The target is a C1q domain-containing protein from Dreissena polymorpha.

Target sequence: MFAEKSVAALVMFSAQLFHYDSQYTLTVSHDIVFQYILVNEGRSYNSANGRFTASVAGVYMFTVQYCPYTNKKIYLDIVHAGRSLQCSTNWERDDIVCASMQAFAKVAVGDTISVRSRHSGILYHNSNSWNSFSGLLIRV

Starting nanobody, numbered sequentially rather than by an antibody scheme: EVQLVESGGGLVQAGESLRLSCAASGSTSSIRAMGWYRQPPGKQREGVAAIFDNGVTDYAESVKGRFAISKANAKNTVYLQMNSLRPEDTAVYYCKVYTDYYEYWGQGTQVTVSS

Co-folded model of the target and the binder:
Amino acid sequence: MFAEKSVAALVMFSAQLFHYDSQYTLTVSHDIVFQYILVNEGRSYNSANGRFTASVAGVYMFTVQYCPYTNKKIYLDIVHAGRSLQCSTNWERDDIVCASMQAFAKVAVGDTISVRSRHSGILYHNSNSWNSFSGLLIRV
Amino acid sequence: EVQLVESGGGLVQAGESLRLSCAASGSTSSIRAMGWYRQPPGKQREGVAAIFDNGVTDYAESVKGRFAISKANAKNTVYLQMNSLRPEDTAVYYCKVYTDYYEYWGQGTQVTVSS
């Protein structure tokens, strides 16, 4: 293995929905802002607007964990350049139950990936219910 | 465990300022965020402001530009500077602290803003 040529760029981010209120109100068609950064290798995730912008073209995996507030039906998209890669729906009447979704995509330089809601709703974030958005460059 | 001591509430006239403080003690090394909620009369409790362990601050739209949250890390104390107070800011204000595993609430301090 030729070490210099096989060392790929690292692009990886993980961010949490951590705001001034544990209840985060979802606005239809707006990017959800996961403002609390855990890791941002390659500095391609913008915590001010909730968008990942690819600096390296390649195959990526994106994951979302989300926690609907009790009795709120939530419809989330992972969006790539204006198109949905994946949609997930979750609802629980009497408790906070988190769900996860993921998507794989071939991503060009400058493309954006974000998370949006199809409908109004409320996500709940606390010490035991983490809403997160993450991405990883798998292969150039 | 984390214990919270709140202070600084009271009765003021519209347009005046108040400063709330909340001192955290006990197992404070795991604190991820500190902030303030309020419960106006007859309404549900709502978030007001938070400051995170990375120094980022966040505010409800209704208080942006008027309220400022800050933290004294050496004292594990969070402050809420409330300027240009309005009658609609009347509420019981609660300190809230987030740790890795638990959330802690203060007992609340009354803020009353008269016309």
């Amino acid at each position: 293995m030729f070490a210099e040529k096989s060392v790929a760029a690292l692009v990886m981010f993980s961010a949490q929905l951590f705001h001034y209120d544990s209840q985060y109100t979802l606005t239809v068609s707006h990017d959800i802002v996961f403002q609390y950064i855990l890791v941002n290798e390659g500095r391609s995730y913008n915590s001010a607007n909730g968008r990942f912008t690819a600096s390296v073209a390649g195959v990526y995996m994106f994951t979302v964990q989300y926690c609907p507030y009790t009795n709120k039906k939530i419809y989330l998209d992972i969006v790539h350049a204006g198109r949905s890669l994946q949609c997930s729906t979750n609802w629980e009447r009497d408790d906070i139950v988190c769900a996860s979704m993921q998507a794989f995509a071939k991503v060009a330089v400058g493309d954006t990936i974000s998370v949006r809601s199809r409908h109004s709703g409320i996500l709940y974030h606390n010490s035991n219910s983490w809403n997160s958005f993450s991405g990883l460059l798998i292969r150039v | 465990e984390v214990q919270l001591v709140e202070s600084g509430g009271g009765l003021v006239q519209a347009g005046e300022s108040l400063r709330l403080s909340c001192a955290a003690s006990g197992s404070t090394s795991s604190i991820r965020a500190m902030g303030w909620y309020r419960q106006p009369p007859g309404k549900q409790r709502e978030g007001v402001a938070a400051i995170f362990d990375n120094g980022v601050t966040d505010y409800a739209e209704s208080v942006k530009g008027r309220f400022a949250i800050s933290k004294a890390n050496a004292k594990n104390t969070v402050y809420l500077q409330m300027n240009s107070l309005r009658p609609e800011d009347t509420a019981v204000y609660y300190c809230k602290v987030y740790t890795d595993y638990y959330e802690y609430w203060g007992q609340g301090t009354q803020v009353t803003v008269s016309s």

However plausible they look, all structures and binding effects here are computed, not measured.

## Mutant 1

The predicted effect of F52L+Y98A+Y102E is a large drop in target engagement relative to the starting design, which remains the current lead. In CDR2, leucine keeps F52's packing against target F18 and Y36 but loses H19. In CDR3, alanine gives up Y98's packing on target F18 and hydrogen bond to S22, while position 102 loses its backbone hydrogen bond to target S127. Any of these losses could contribute.

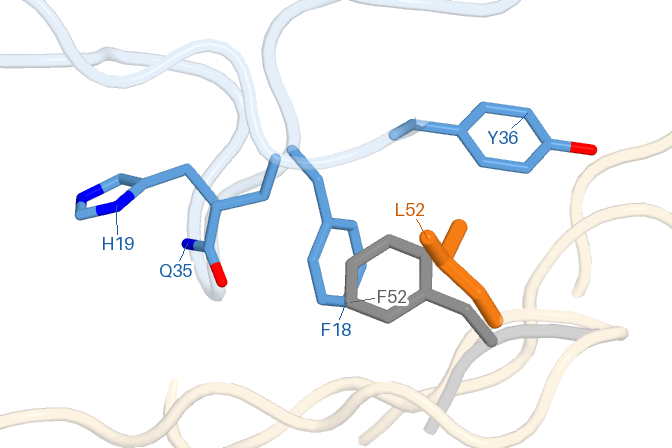
F52L beside target F18, H19, Q35 and Y36, with the old side chain gray, the new one orange and target residues blue. Only one of the repeated predictions is pictured each time, with dashes for its possible hydrogen bonds; a bond that most other predictions lack is treated as absent in the text.

## Mutant 2

For R32I+T99H+E103Y, predicted binding is far weaker than the current lead's. In the lead, R32 of CDR1 rests against target F18, while binder T99 and E103 hydrogen-bond to target S127. The mutant has no reliable bound structure, so its new contacts are unknown.

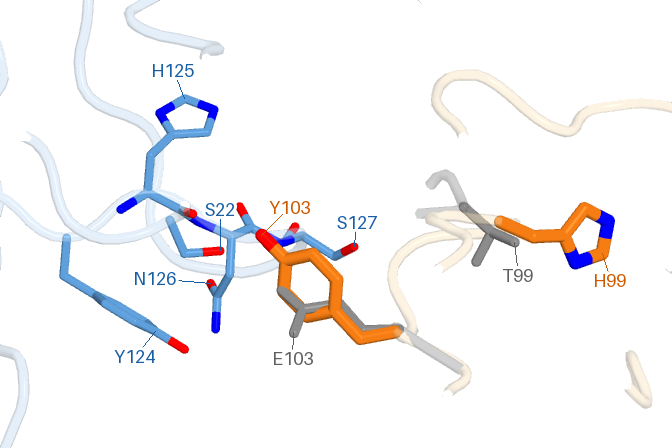
E103Y+T99H overlaid on the earlier pose, near target H125, N126 and S127.

## Mutant 3

The modelled interaction between the target and R32G+N54S+Y101L suffers badly. Glycine removes the side chain that meets target F18, whereas binder N54 only grazes target Y36 and binder Y101 bonds to target N128 through its backbone. That makes R32G the natural suspect, though no dependable pose is available to check.

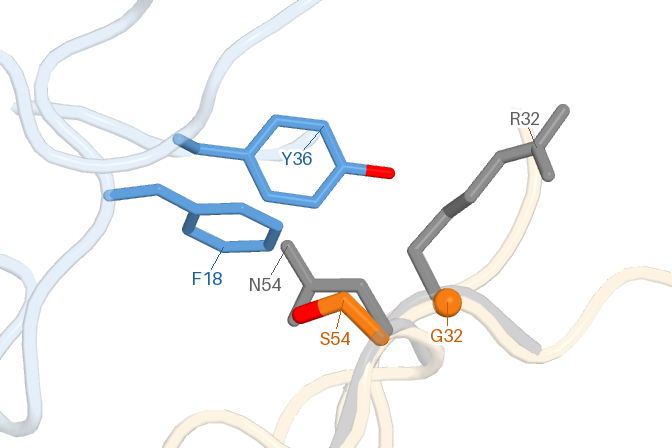
R32G+N54S overlaid on the earlier pose, beside target F18 and Y36.

## Mutant 4

R32S+D53N+D100E shows greatly reduced predicted binding, with no clear placement on the target. Serine probably lacks arginine's reach toward target F18. Asparagine can still form hydrogen bonds, but is a weaker acceptor than D53, which bonds to target Y36.

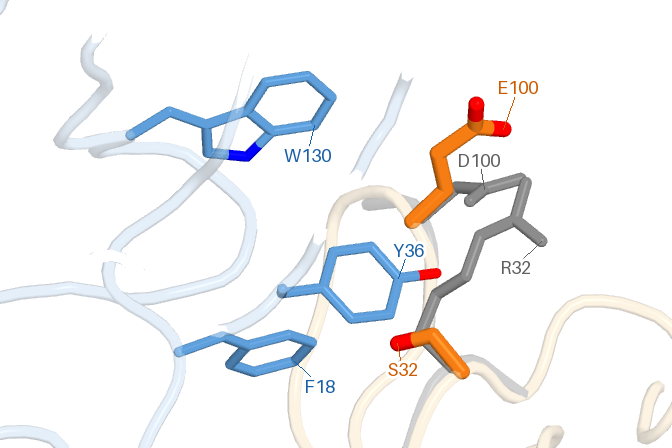
R32S+D100E superimposed on the earlier pose, with target F18, Y36 and W130.

## Mutant 5

The predicted effect of Y59F+D100E+E103K is much poorer engagement. Binder Y59 and D100 hardly meet the target, but E103 lies against target N126 and hydrogen-bonds to the backbone of S127. Lysine reverses the charge and cannot accept such a bond, a plausible cause that the uncertain pose leaves unconfirmed.

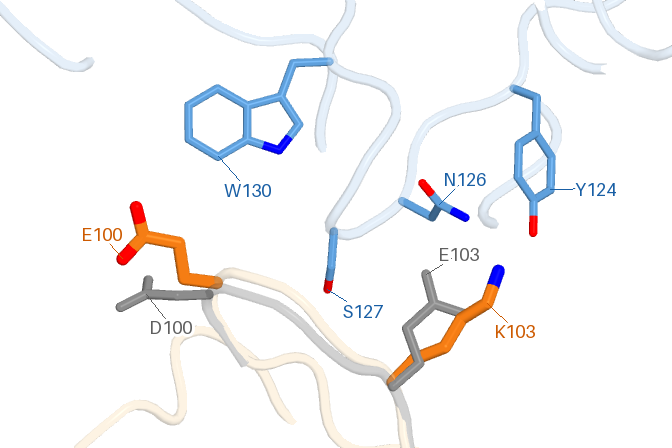
E103K+D100E overlaid on the earlier pose, near target N126, S127 and W130.

## Mutant 6

For A50L+F52M+E103D, predicted binding is stronger than the current lead's. Where A50 touches only target Y20, leucine also reaches F18 and H19. Flexible M52 keeps target F18 and Y36, trading H19 for Q35. The shorter D103 retains glutamate's contacts and adds a hydrogen bond to the side chain of target S127.

Elsewhere, binder R32 gains packing against target W130, and binder Y98 against target H125 and N126. A snugger fit is a reasonable inference, although no replacement can be credited alone. All three carry forward in the new lead.

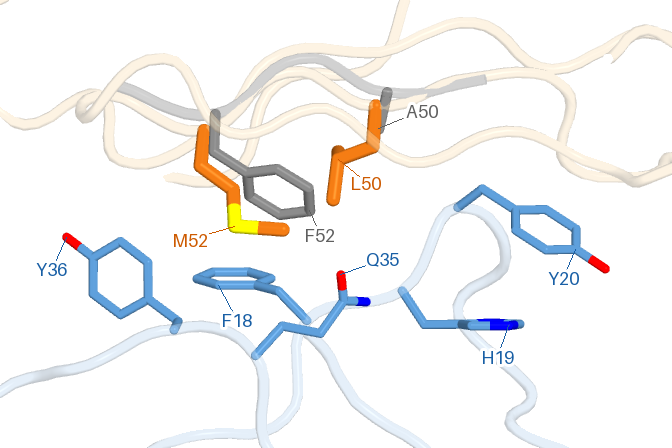
F52M+A50L among target F18, H19, Y20, Q35 and Y36.

## Mutant 7

The modelled interaction with A33I+D58E+D103Y suffers severely, and the nanobody sits differently. Position 33 moves from target F18 to Q35 and Y36, position 58 loses its hydrogen bond to target Q35, and position 103 leaves target N126 and S127 for I37. The larger side chains may not fit the original arrangement. Mutant 6 stays the lead.

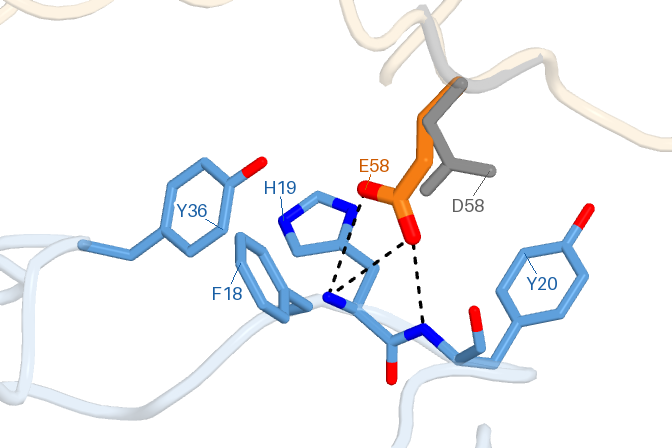
D58E near target F18, H19, Y20 and Y36, with the old binder overlaid on the new pose.

## Mutant 8

R32E+Y98W+D103E shows far weaker predicted binding and no trustworthy pose. In the current lead, R32 hydrogen-bonds to target Q16 and lies against F18, Y36 and W130. Aromatic faces generally suit arginine's flat, positive tip better than a carboxylate. Tryptophan also removes Y98's hydroxyl, and D103E undoes a retained replacement.

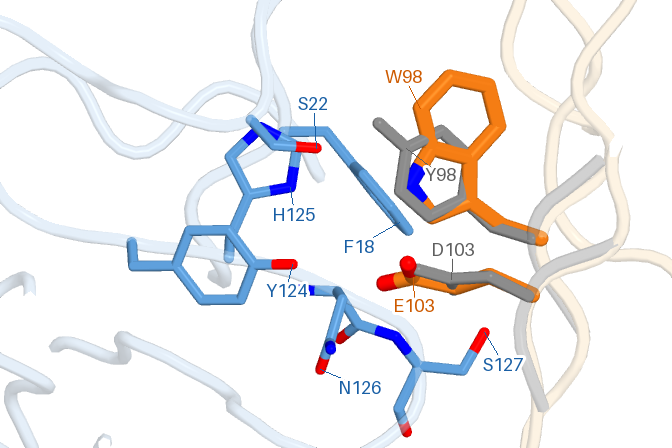
Y98W+D103E superimposed on the earlier pose, with target F18, S22, N126 and S127.

## Mutant 9

The predicted effect of R32D+Y59E+Y98F is a steep fall in engagement. Phenylalanine preserves the ring that meets target F18, H125 and N126, but cannot hydrogen-bond to S22. With R32 also replaced and the pose unresolved, the hydroxyl's own worth remains unknown.

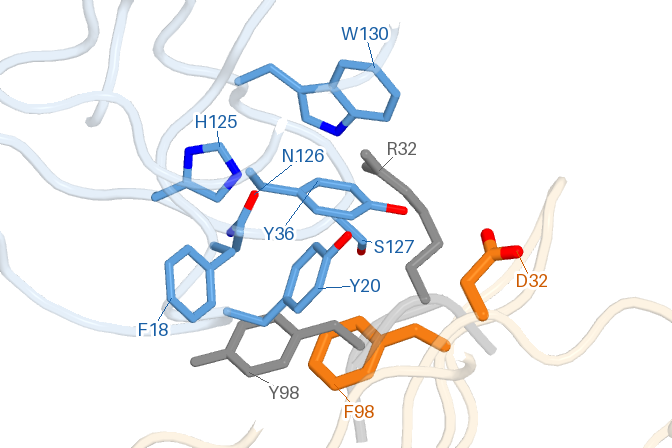
Y98F+R32D with target F18, Y36, H125, N126 and W130.

## Mutant 10

For L50Y+Y98P+D100S, computed binding falls far below the current lead's, and no convincing pose emerges. Proline removes Y98's ring and hydroxyl while constraining the CDR3 backbone. Tyrosine at 50 may also crowd target F18, H19 and Y20, where leucine fits.

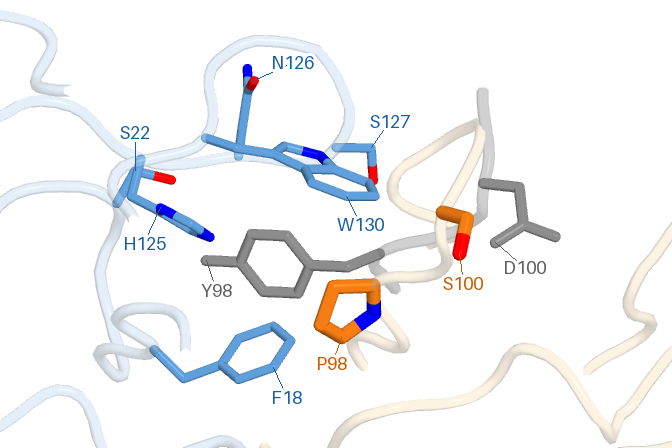
Y98P+D100S near target F18, S22, H125, N126 and S127.

## Mutant 11

The modelled interaction with V56P+Y59V+Y101K benefits. Position 56 goes from brushing target Q35 to having no stable contact, position 59 still only grazes target Y20, and K101 keeps the backbone hydrogen bond to target N128, which needs no particular side chain.

These contacts do not explain the gain. Binder N54 now packs against target Y36, and binder D58 against target H19, so a subtle adjustment of CDR2 may contribute. This mutant becomes the current lead.

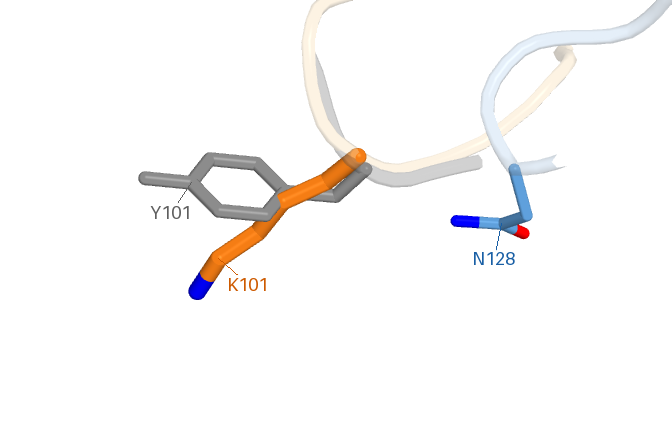
Y101K beside target N128.

## Mutant 12

D53Q+Y98W+D100L shows sharply reduced predicted binding and cannot be placed reliably. In the lead, D53 both packs against and hydrogen-bonds to target Y36, an arrangement that longer, neutral glutamine could disturb. Tryptophan may also fit poorly where Y98 meets target F18 and S22.

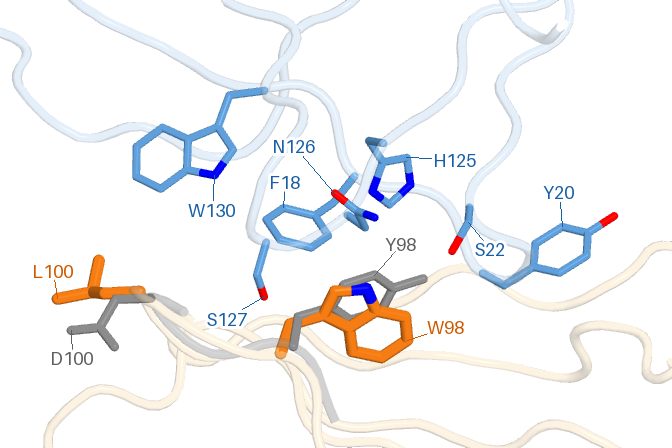
Y98W+D100L with target F18, S22, H125, N126 and S127.

## Mutant 13

The predicted effect of A33M+N54I+D103T is a large loss of engagement. Small A33 sits against target F18, where methionine may lack room. Isoleucine alters a polar contact with target Y36, and threonine removes the carboxylate that bonds to target S127. Without a settled pose, these explanations are tentative.

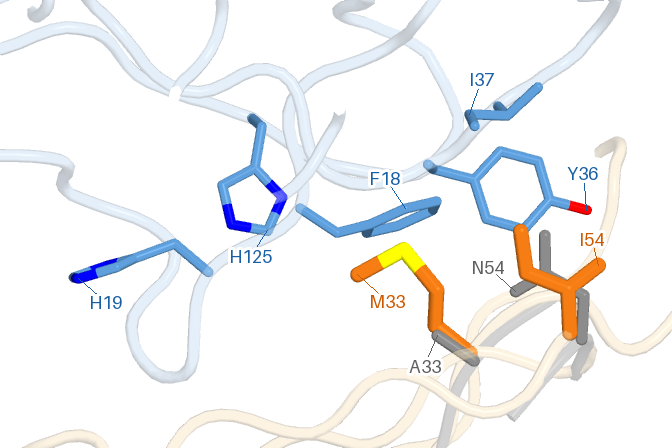
A33M+N54I overlaid on the earlier pose, near target F18, H19 and Y36.

## Mutant 14

For R32N+M52N+K101H, expected binding is much weaker than the current lead's, and the bound geometry is uncertain. Binder R32 and M52 both lay long side chains against target F18 and Y36. Short, polar asparagines probably cover those rings poorly.

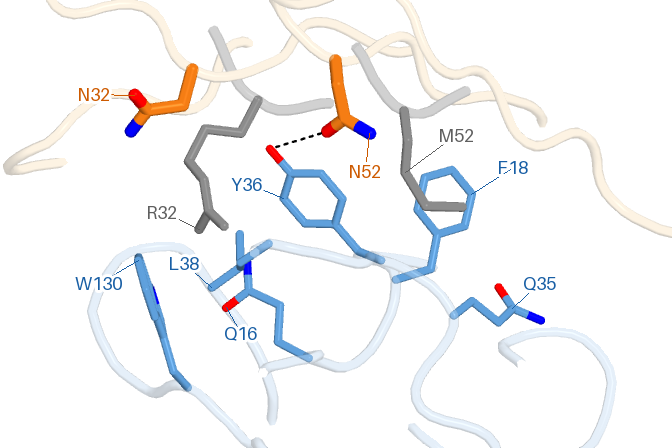
R32N+M52N among target Q16, F18, Q35, Y36 and W130.

## Mutant 15

The modelled interaction with R32P+Y102D+D103S suffers heavily, leaving no credible pose. Proline cannot reproduce arginine's reach or its hydrogen bond to target Q16. Binder Y102 and D103 both bond to target S127, the former through its backbone, so CDR1 and CDR3 may be loosened together.

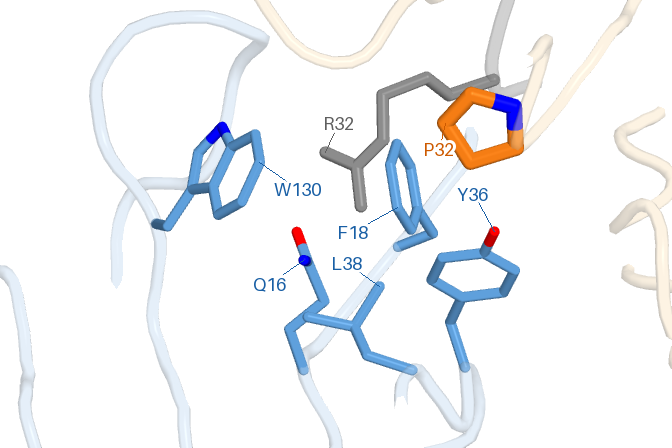
R32P beside target Q16, F18, Y36 and W130.

## Mutant 16

N54F+Y98R+D103A shows far poorer predicted binding, with its placement unresolved. Phenylalanine adds bulk beside target Y36, arginine replaces the ring lying against target F18, H125 and N126, and alanine's side chain cannot hydrogen-bond to target S127. Their separate costs are unknown, and none is kept.

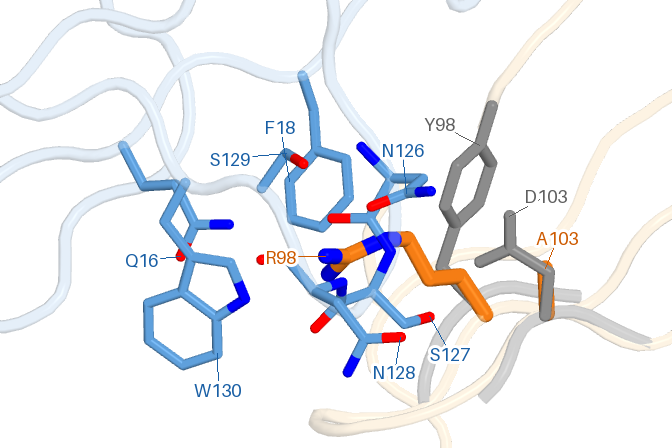
Y98R+D103A superimposed on the earlier pose, with target F18, N126 and S127.

## What the predictions favor

The best design overall is mutant 11, which carries A50L+F52M+V56P+Y59V+Y101K+E103D and is predicted to bind far better than the starting nanobody.

Final sequence: EVQLVESGGGLVQAGESLRLSCAASGSTSSIRAMGWYRQPPGKQREGVALIMDNGPTDVAESVKGRFAISKANAKNTVYLQMNSLRPEDTAVYYCKVYTDKYDYWGQGTQVTVSS

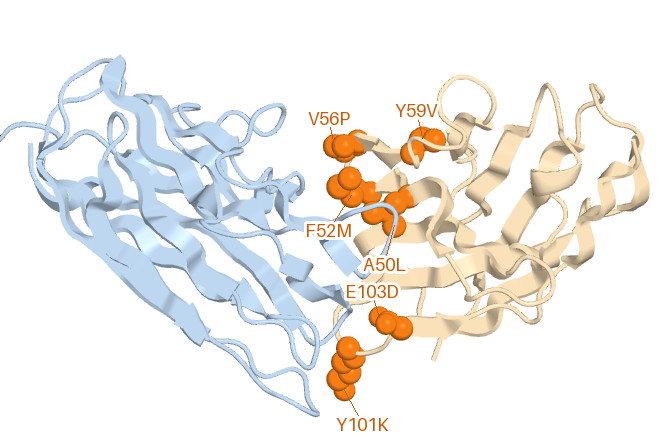
The final complex, with the target pale blue, the binder pale orange and side chains that differ from the start as orange spheres.

The predictions favor a binder that closely surrounds target F18 and Y36. That means arginine at 32, which also reaches target Q16 and W130, a small residue at 33, and medium-sized hydrophobic side chains such as L50 and M52. Tyrosine at 98 supplies both a ring for target F18, H125 and N126 and a hydroxyl for S22.

Around this core, they favor short acidic side chains: D53 for target Y36, D58 for target Q35 and the Y20 backbone, and D103 for target S127. Binder Y37, G47 and K96 hydrogen-bond to target D21 or S22, though no mutant tests them. Binder positions 99, 101 and 102 hold target S127 and N128 through their backbones, so loop shape may matter most there. Position 101 and the peripheral positions 56 and 59 can accept quite different side chains.

The changes to avoid are replacing R32 or Y98, enlarging A33, and removing the acid at 103. Every mutant that does any of these has far weaker predicted binding, although each carries other replacements too, so the advice rests on recurring patterns rather than isolated tests.